Editing an antibody against a Streptomyces carrier domain

A glutamate stands out among the valines and leucines of a mostly helical patch on the target, a carrier domain-containing protein from Streptomyces. The starting binder, an antibody Fv, meets it with two heavy-chain loops. Each reported effect rests on a computed assessment of a predicted structure, and neither is measured.

Target: MEPNEVSTESTESPESTHDEQMAGRLASATPEEREDLLRDLVLRRSREILERPELDEDGNFLENGLSSLNALQLSKTLMGDTGVEAPLVAIVEHPTPTLLGKYLAEAYEVEAE

Starting binder: VH: QVQLVQSGAEVKKPGSSVKVSCKASGGSISNFMISWVRQAPGQGLEWMGWILQSTDTANYAQKFQGRVIITADESSNTAYMELNSLKSEDTAVYYCAKNLTLPDSSGRYHQYGPLDIWGQGTMVTVSS VL: DIVLTQTPLSLPVSLGDQASISCRSSQSLVDEELETYLHWYLQKPGQSPKLLIYKVSNRFSGVPDRFSGSGSGTDFTLKISRVEAEDLGVYFCSQDDFGLSLTFGAGTKLELK

This is the structural model for those sequences.
């Protein structure tokens, strides 16, 4: 029996991955743990989408092939994983896994309210 | 309110470098994005890149990638644009400008947007 | 990069005329949030460009209401209902591609007949 999704019945989140696993980890994490989880998530997703497996947590997306198309893919994937909005402009202005992870952690606190 | 004042005109030889400064007053450069735009004589506007001091990140137009370095120094409230390996085609007026900060659909303010405050321009002439 | 094509490149007018300037983009400028980041600038001789209109139709502070902007998708228009001498100069449209790439049209020179 598969677990129910934590998200609402709107179900916009289920794009490709197990959102409920990340959603549950984020909900039970401290703010510091949440920032670490989100940085690691962004690192994994950005390596895949940019096709840059050697990108590190301070690697700049803008120097590593970020385009409008793959920024949109990253935005949708991260929103699906986390339930947090990550518009393209946020990715461009926070263009490393460390910076974007911090942005998402701060946004998570606001939206969980 | 915010003002951007640029360094004076420069005459350069081909192959050299130029570094133009852009000093802000009436606001901190940590609060906005600074773009650099150039205009060759009688020509249109060409974006070179931007710097976001708050996250210490820059983005460059593909044409200038590898030749331009854009930096910002919060303590002096000054942005800089350095263009290397100058050619005669680099003769232009160089402007710095700040972006008008606009909210997104979620109500969060982002620093990209139209260029609302411009510096006075710096003429750089490259001749042999 | 997104190419902006302005027409006409030169627009001779008499004072008091209506003026209309077109900007056409090589691809749709509507973002994921249905916002369109198309802007208009005026550059008078010997001066820096000045912002007139942002996000298609919003007049910047101090811009007279004789200036209006409209359009969607790929087709945008700047109109001046009654041209005054202070309106003479070169008009540029621009777009920001979410901060990834800023581009300008080639300009439209508004000049006296």
């Amino acid at each position: 029996m598969e677990p129910n999704e934590v998200s609402t019945e709107s179900t916009e989140s289920p794009e490709s991955t197990h959102d409920e696993q990340m959603a549950g980890r984020l909900a039970s994490a401290t703010p510091e743990e949440r920032e670490d989880l989100l940085r690691d998530l962004v690192l994994r997703r950005s390596r895949e989408i940019l096709e840059r497996p050697e990108l590190d947590e301070d690697g700049n997306f803008l120097e590593n092939g970020l385009s409008s198309l793959n920024a949109l893919q990253l935005s949708k994937t991260l929103m699906g994983d986390t339930g947090v909005e990550a518009p393209l402009v946020a990715i461009v202005e926070h263009p490393t896994p460390t910076l974007l992870g911090k942005y998402l952690a701060e946004a998570y606190e606001v939206e969980a309210e | 309110q915010v003002q951007l004042v640029q360094s004076g005109a420069e005459v350069k030889k081909p192959g050299s470098s130029v570094k133009v400064s852009c000093k802000a007053s009436g606001g901190s450069i940590s609060n906005f994005m600074i773009s650099w735009v150039r205009q060759a004589p009688g020509q249109g506007l060409e974006w070179m890149g931007w710097i976001l001091q708050s996250t210490d990140t820059a983005n460059y137009a593909q044409k200038f990638q590898g030749r331009v370095i854009i930096t910002a120094d919060e303590s002096s409230n000054t942005a800089y644009m350095e263009l290397n390996s100058l050619k005669s085609e680099d003769t232009a007026v160089y402007y710095c400008a700040k972006n008008l900060t606009l909210p997104d659909s979620s109500g969060r303010y982002h620093q990209y947007g139209p260029l609302d405050i411009w510096g006075q321009g710096t003429m750089v002439t490259v001749s042999s | 990069d997104i190419v902006l094509t302005q027409t006409p490149l030169s627009l001779p007018v008499s004072l008091g005329d209506q003026a209309s300037i077109s900007c056409r983009s090589s691809q749709s400028l509507v973002d994921e949030e249905l916002e369109t980041y198309l802007h208009w600038y005026l550059q008078k001789p010997g001066q820096s460009p000045k912002l007139l209109i942002y996000k298609v139709s919003n007049r910047f502070s101090g811009v007279p209401d004789r200036f209006s902007g409209s359009g969607s998708g790929t087709d945008f228009t700047l109109k001046i209902s009654r041209v005054e001498a202070e309106d003479l100069g070169v008009y540029f449209c621009s777009q920001d591609d979410f901060g990834l790439s800023l581009t300008f049209g080639a300009g439209t020179k508004l000049e006296l007949k």

Binder residues carry H: or L: for the heavy or light chain, and target residues have no prefix. Numbering is sequential along each chain. Each mutant is made from and compared with the reference, the best design so far.

Problem 1. Does H:W50I + H:T55H + L:F98M improve predicted binding?

Solution. No, it is a large regression. In the reference, H:Trp50 lies against Leu62 and Val92, H:Thr55 against Leu99, and L:Phe98 against Leu88. The mutant cannot be placed reliably on the target. Removing two aromatic rings from hydrophobic contacts may contribute, but no edit can be singled out.

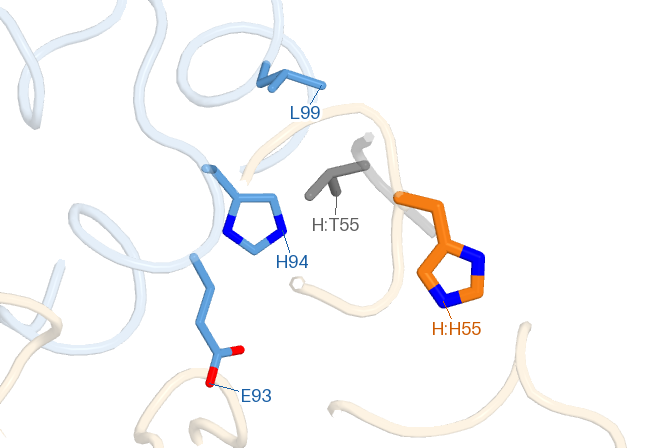
H:T55H laid onto the reference pose, with the old side chain gray, the new one orange, and target Glu93, His94 and Leu99 blue. These views use one predicted model apiece and draw its polar contacts as dashes; only those that persist from model to model count as bonds in the text.

Problem 2. In the model, does H:T55F tighten or loosen the complex?

Solution. It loosens it greatly. H:Thr55, in CDR-H2, rests on Leu99, whereas the phenylalanine mutant has no dependable binding position. A ring can suit a leucine neighbor, so the trouble may be its bulk or the loss of threonine's hydroxyl.

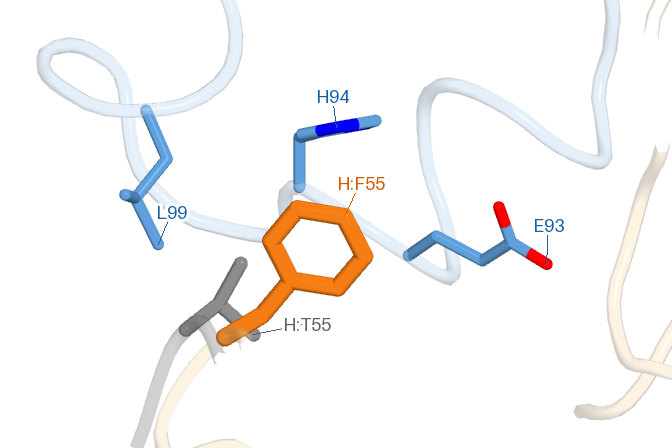
H:T55F beside target Glu93, His94 and Leu99.

Problem 3. What does L:F98M do to the computed interaction?

Solution. It loosens it. This CDR-L3 position contacts Leu88 both before and after the edit. Flexible methionine perhaps covers the leucine less well than a flat, rigid ring does.

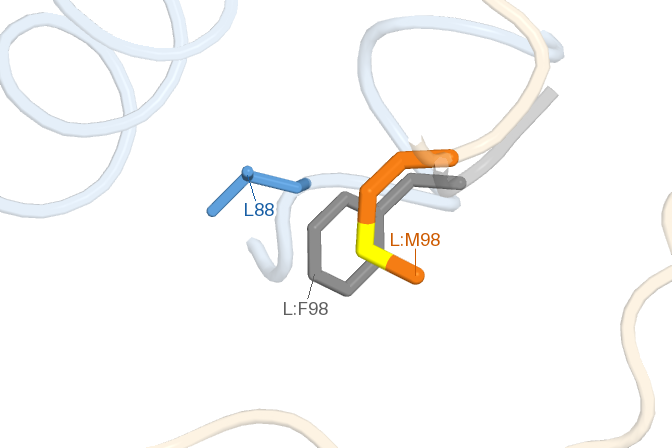
L:F98M beside target Leu88.

Problem 4. Is L:L100G predicted to be favorable or unfavorable for binding?

Solution. Strongly favorable, and this mutant becomes the reference. L:Leu100, in CDR-L3, lies against Leu66, Ser67, Ser68 and Val92, while glycine only grazes Leu62 and Val92. L:Asp97 loses its hydrogen bond to Ser68, but H:His110 gains one to Glu93, H:Tyr112 reaches Val92, and L:Asp31 meets Leu72. Removing the side chain may let the loops of this particular design settle differently.

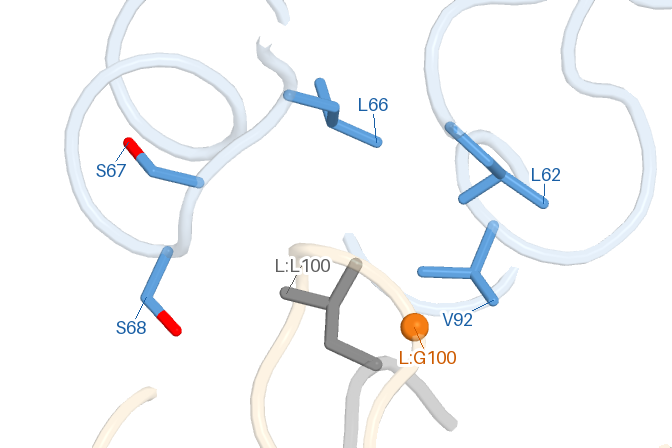
L:L100G among target Leu62, Leu66, Ser67, Ser68 and Val92.

Problem 5. What is the expected effect of H:H110Y + L:E33D + L:G99P?

Solution. It is expected to diminish binding sharply. H:His110, in CDR-H3, nestles among Val89, Ala90 and Tyr103 and hydrogen-bonds to Glu93. L:Glu33 merely brushes Leu88, and L:Gly99 skims the surface around Ser67. No trustworthy complex emerges for the mutant. Tyrosine may overfill the histidine's niche, or proline may distort CDR-L3, but the effects are not separated.

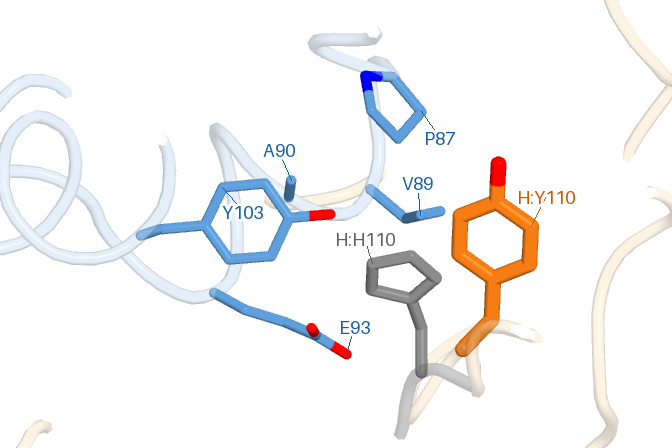
H:H110Y laid onto the reference pose, near target Val89, Ala90, Glu93 and Tyr103.

Problem 6. Does H:T55W + L:E33Q + L:F98L represent an improvement in predicted binding?

Solution. No, a large regression. In the reference, H:Thr55 touches Leu99 and hydrogen-bonds to the Glu93 backbone. L:Phe98 contacts Ser68, Leu88, Val89 and Val92, and its backbone bonds to Ser68. The edits replace the threonine with a bulky ring, shrink the phenylalanine and neutralize the peripheral L:Glu33. Any of these could matter, and the mutant's placement is too uncertain to show new contacts.

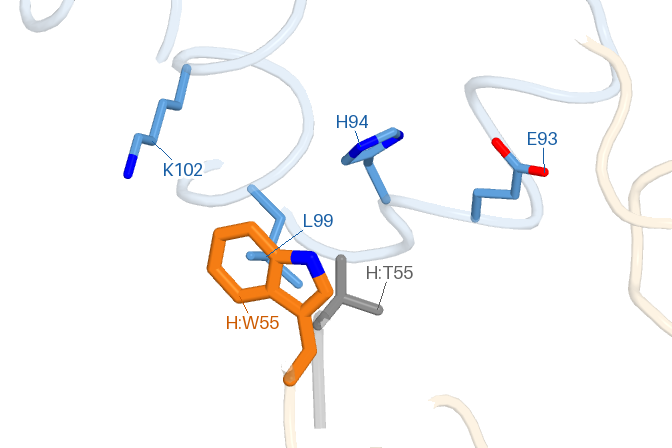
H:T55W laid onto the reference pose, near target Glu93, His94, Leu99 and Lys102.

Problem 7. Does H:P114V tighten or loosen the modelled complex?

Solution. It loosens it greatly, leaving no reliable pose. H:Pro114 has no lasting contact with the target, so contacts do not explain the result. Proline restricts the backbone and may help shape CDR-H3 in this reference.

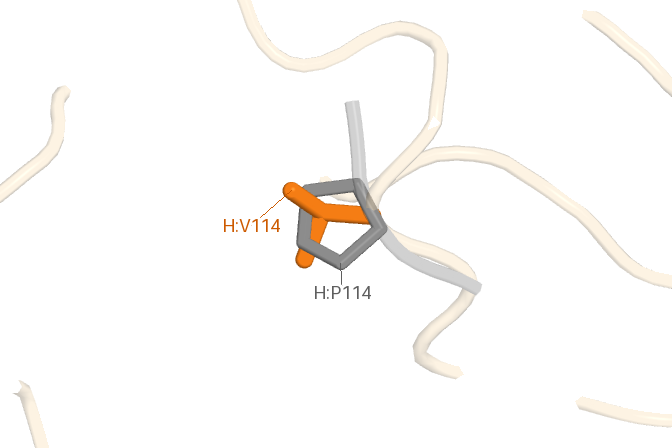
H:P114V laid onto the reference pose, with no target residue close enough to draw.

Problem 8. What does L:E33D do to the predicted interaction?

Solution. It loosens it. Aspartate keeps the charge at this CDR-L1 position but is one carbon shorter, and the faint touch on Leu88 disappears. L:Phe98 also loses its packing and backbone hydrogen bond with Ser68, which suggests that the change spreads to the neighboring loop.

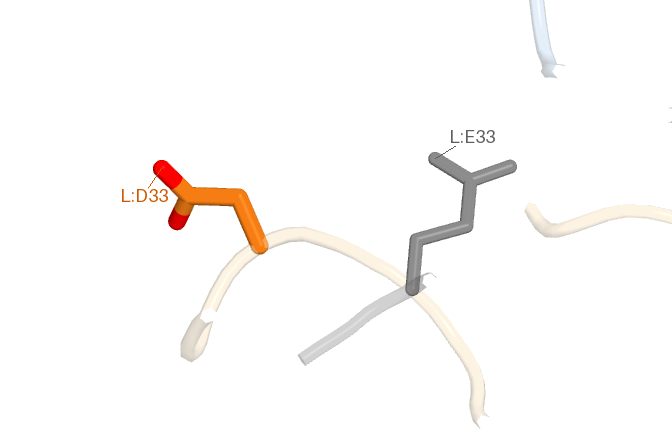
L:E33D with the old binder laid onto the new pose and no target residue near enough to draw.

Problem 9. Is H:H110V + L:D31W + L:E33M favorable or unfavorable for computed binding?

Solution. Strongly unfavorable. Valine cannot supply the side-chain hydrogen bond from H:His110 to Glu93. Tryptophan cannot form the salt bridge to Lys76 that L:Asp31 makes while resting on Leu72. Methionine replaces a glutamate that hardly reaches Leu88. Lost polar partners are a plausible cause, though the mutant yields no credible pose to check.

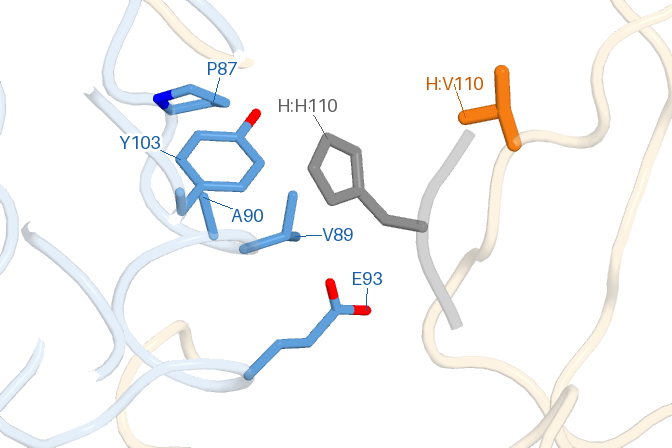
H:H110V laid onto the reference pose, near target Val89, Ala90, Glu93 and Tyr103.

Problem 10. In short, how is H:T55V + H:Y112F + L:G100I expected to affect binding?

Solution. It is expected to diminish it greatly. Valine resembles H:Thr55 in shape but has no hydroxyl to offer the Glu93 backbone. H:Tyr112, which lies against Val89, Val92 and Glu93, also loses a hydroxyl, although its bond to Glu93 uses its backbone. Isoleucine adds branched bulk where L:Gly100 skims Leu62 and Val92. The mutant's position is unresolved, as is each edit's share of the loss.

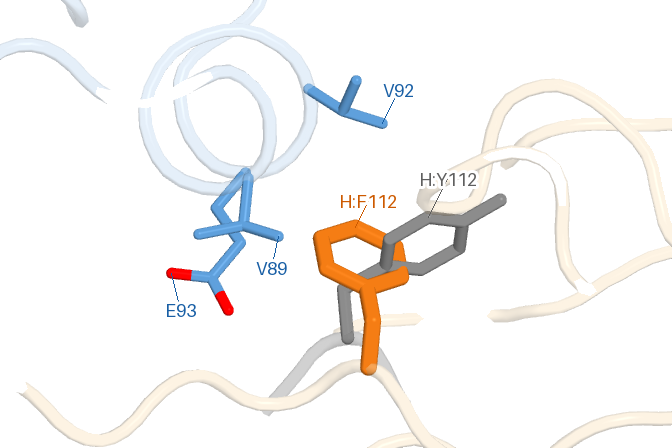
H:Y112F beside target Val89, Val92 and Glu93.

Problem 11. Does H:D104L improve modelled binding?

Solution. No, it is a large regression. H:Asp104, in CDR-H3, sits against Pro87. Leucine might seem a natural partner for that nonpolar ring, yet the mutant finds no convincing placement. The loop may need a small polar residue here.

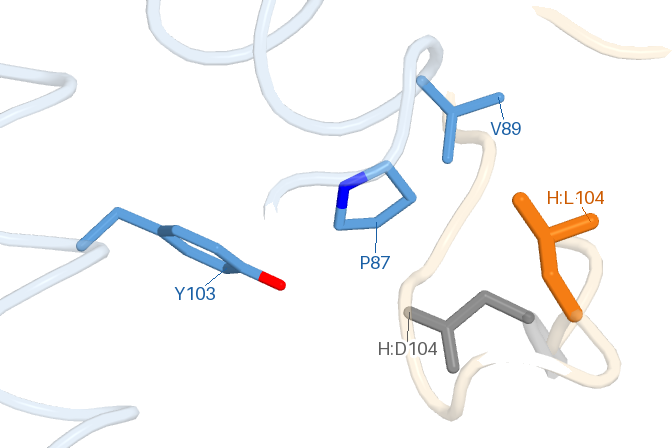
H:D104L laid onto the reference pose, near target Pro87, Val89 and Tyr103.

Problem 12. In the model, does H:T55L tighten or loosen the complex?

Solution. It loosens it greatly, and the pose becomes uncertain. Leucine could in principle pair with Leu99, but its side chain cannot hydrogen-bond to the Glu93 backbone. Together with H:T55F, this suggests that threonine's compact shape, its hydroxyl or both matter more than added hydrophobic surface.

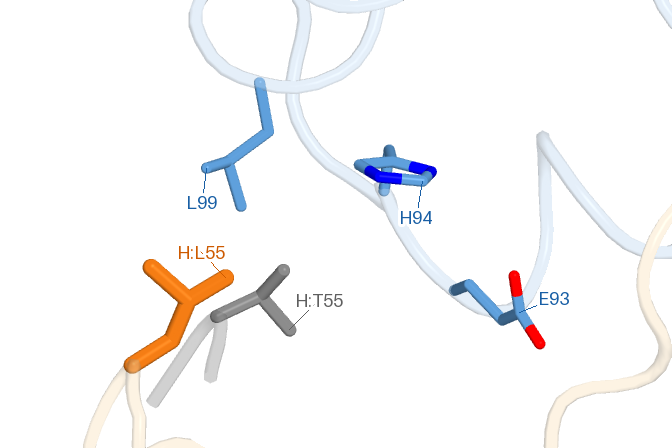
H:T55L laid onto the reference pose, near target Glu93, His94 and Leu99.

Problem 13. What does H:P114V + L:D31H + L:G100L do to the computed interaction?

Solution. It tightens it, and this mutant becomes the reference. The restored L:Leu100 covers Ser67, Ser68 and Val92, where glycine has little to offer. L:His31 gives up the aspartate's contacts with Leu72 and Lys76, and L:Glu33 now forms a salt bridge to Lys76. H:Val114, like the proline, makes no steady contact.

Elsewhere, H:Thr55 gains His94 and H:Ser105 hydrogen-bonds to Glu85. Against that, H:Asp104 approaches the like charge of Glu85, and H:Tyr112 lets go of Val92 and Glu93. Since H:P114V alone is strongly unfavorable and removing L:Leu100 helps in Problem 4, these edits appear to depend on one another. None earns the credit alone.

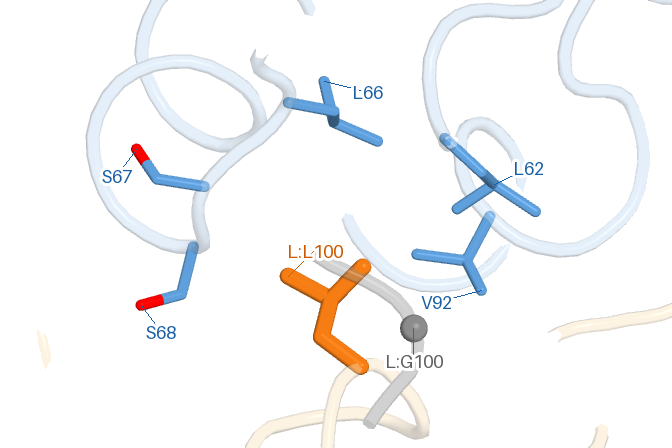
L:G100L among target Leu62, Leu66, Ser67, Ser68 and Val92.

Problem 14. Is H:Q53R + H:L115F + L:E33D favorable or unfavorable for predicted binding?

Solution. Unfavorable. Neither heavy-chain position steadily touches the target before or after. L:Asp33 loses the glutamate's salt bridge to Lys76, although L:Glu32 picks up Lys76 and Leu72. H:Gln111 also loses its packing on Glu93, and L:Leu34 leaves Ser68. Aspartate's shorter reach would fit Problem 8, but the other edits may contribute.

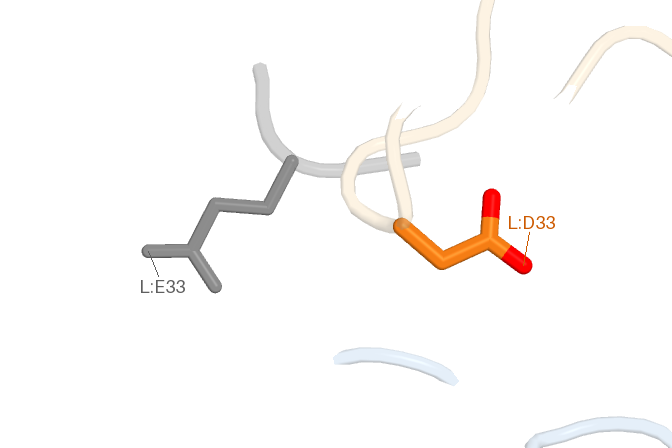
L:E33D with the old binder laid onto the new pose and no target residue within drawing range.

Problem 15. What effect on binding is expected from H:L52R + H:A58S + L:F98N?

Solution. A large decrease is expected. In CDR-H2, H:Arg52 lies against Glu93 as the leucine does, without gaining a salt bridge, and H:Ser58 adds only a faint touch on Asn60 to that on Leu62. L:Asn98 still meets Leu88 and Val89, but a polar amide probably suits them poorly. H:Thr55 also loses His94 and its bond to the Glu93 backbone. The loss cannot be assigned to one edit.

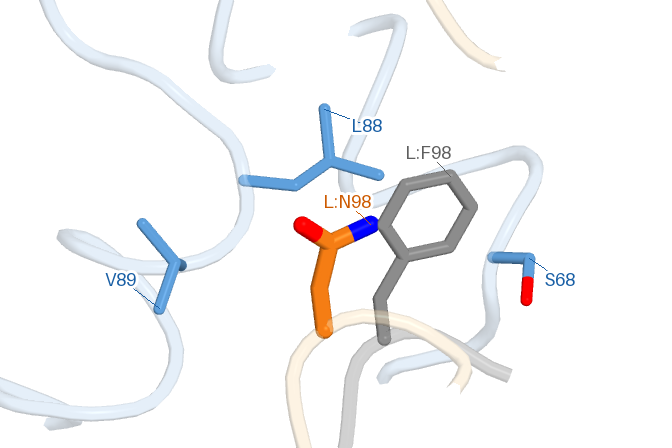
L:F98N beside target Ser68, Leu88 and Val89.

The best design overall is the mutant of Problem 13, which has a confidently modelled interface and is predicted to bind far better than the start. Because L:Leu100 is restored, it differs from the start only by H:P114V + L:D31H.

Final binder: VH: QVQLVQSGAEVKKPGSSVKVSCKASGGSISNFMISWVRQAPGQGLEWMGWILQSTDTANYAQKFQGRVIITADESSNTAYMELNSLKSEDTAVYYCAKNLTLPDSSGRYHQYGVLDIWGQGTMVTVSS VL: DIVLTQTPLSLPVSLGDQASISCRSSQSLVHEELETYLHWYLQKPGQSPKLLIYKVSNRFSGVPDRFSGSGSGTDFTLKISRVEAEDLGVYFCSQDDFGLSLTFGAGTKLELK

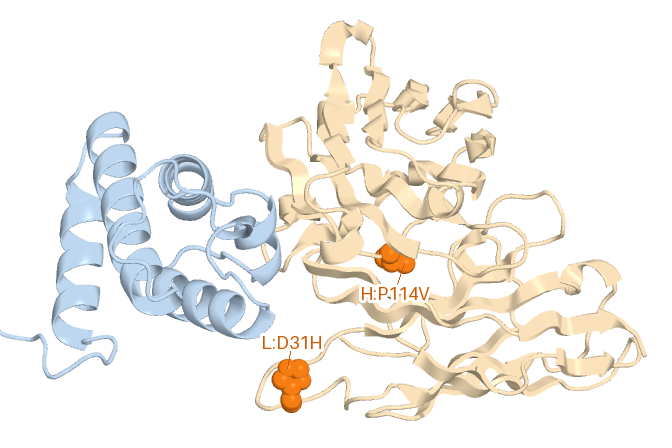
The final complex, with the target pale blue, the binder pale orange, and side chains that differ from the start as orange spheres.

The predictions favor a binder that surrounds Glu93 with hydrogen bonds, from a small hydroxyl-bearing H:Thr55, from H:His110 and from the backbone of H:Gln111. They favor aromatic cover for the nearby hydrophobic surface, most clearly L:Phe98 on Leu88 and Val89. H:Trp50 on Leu62 and Val92 and H:Tyr112 on Val89 fit that pattern, though neither they nor H:His110 are edited alone. In the best model, L:Glu33 and H:Arg108 also supply opposite charges for Lys76 and Glu111.

The predictions disfavor larger hydrophobic residues in place of H:Thr55, leucine in place of H:Asp104, loss of the L:Phe98 ring, and shortening of L:Glu33. Preferences at H:114 and L:100 appear to shift with the rest of the binder, so they are best judged together with L:31.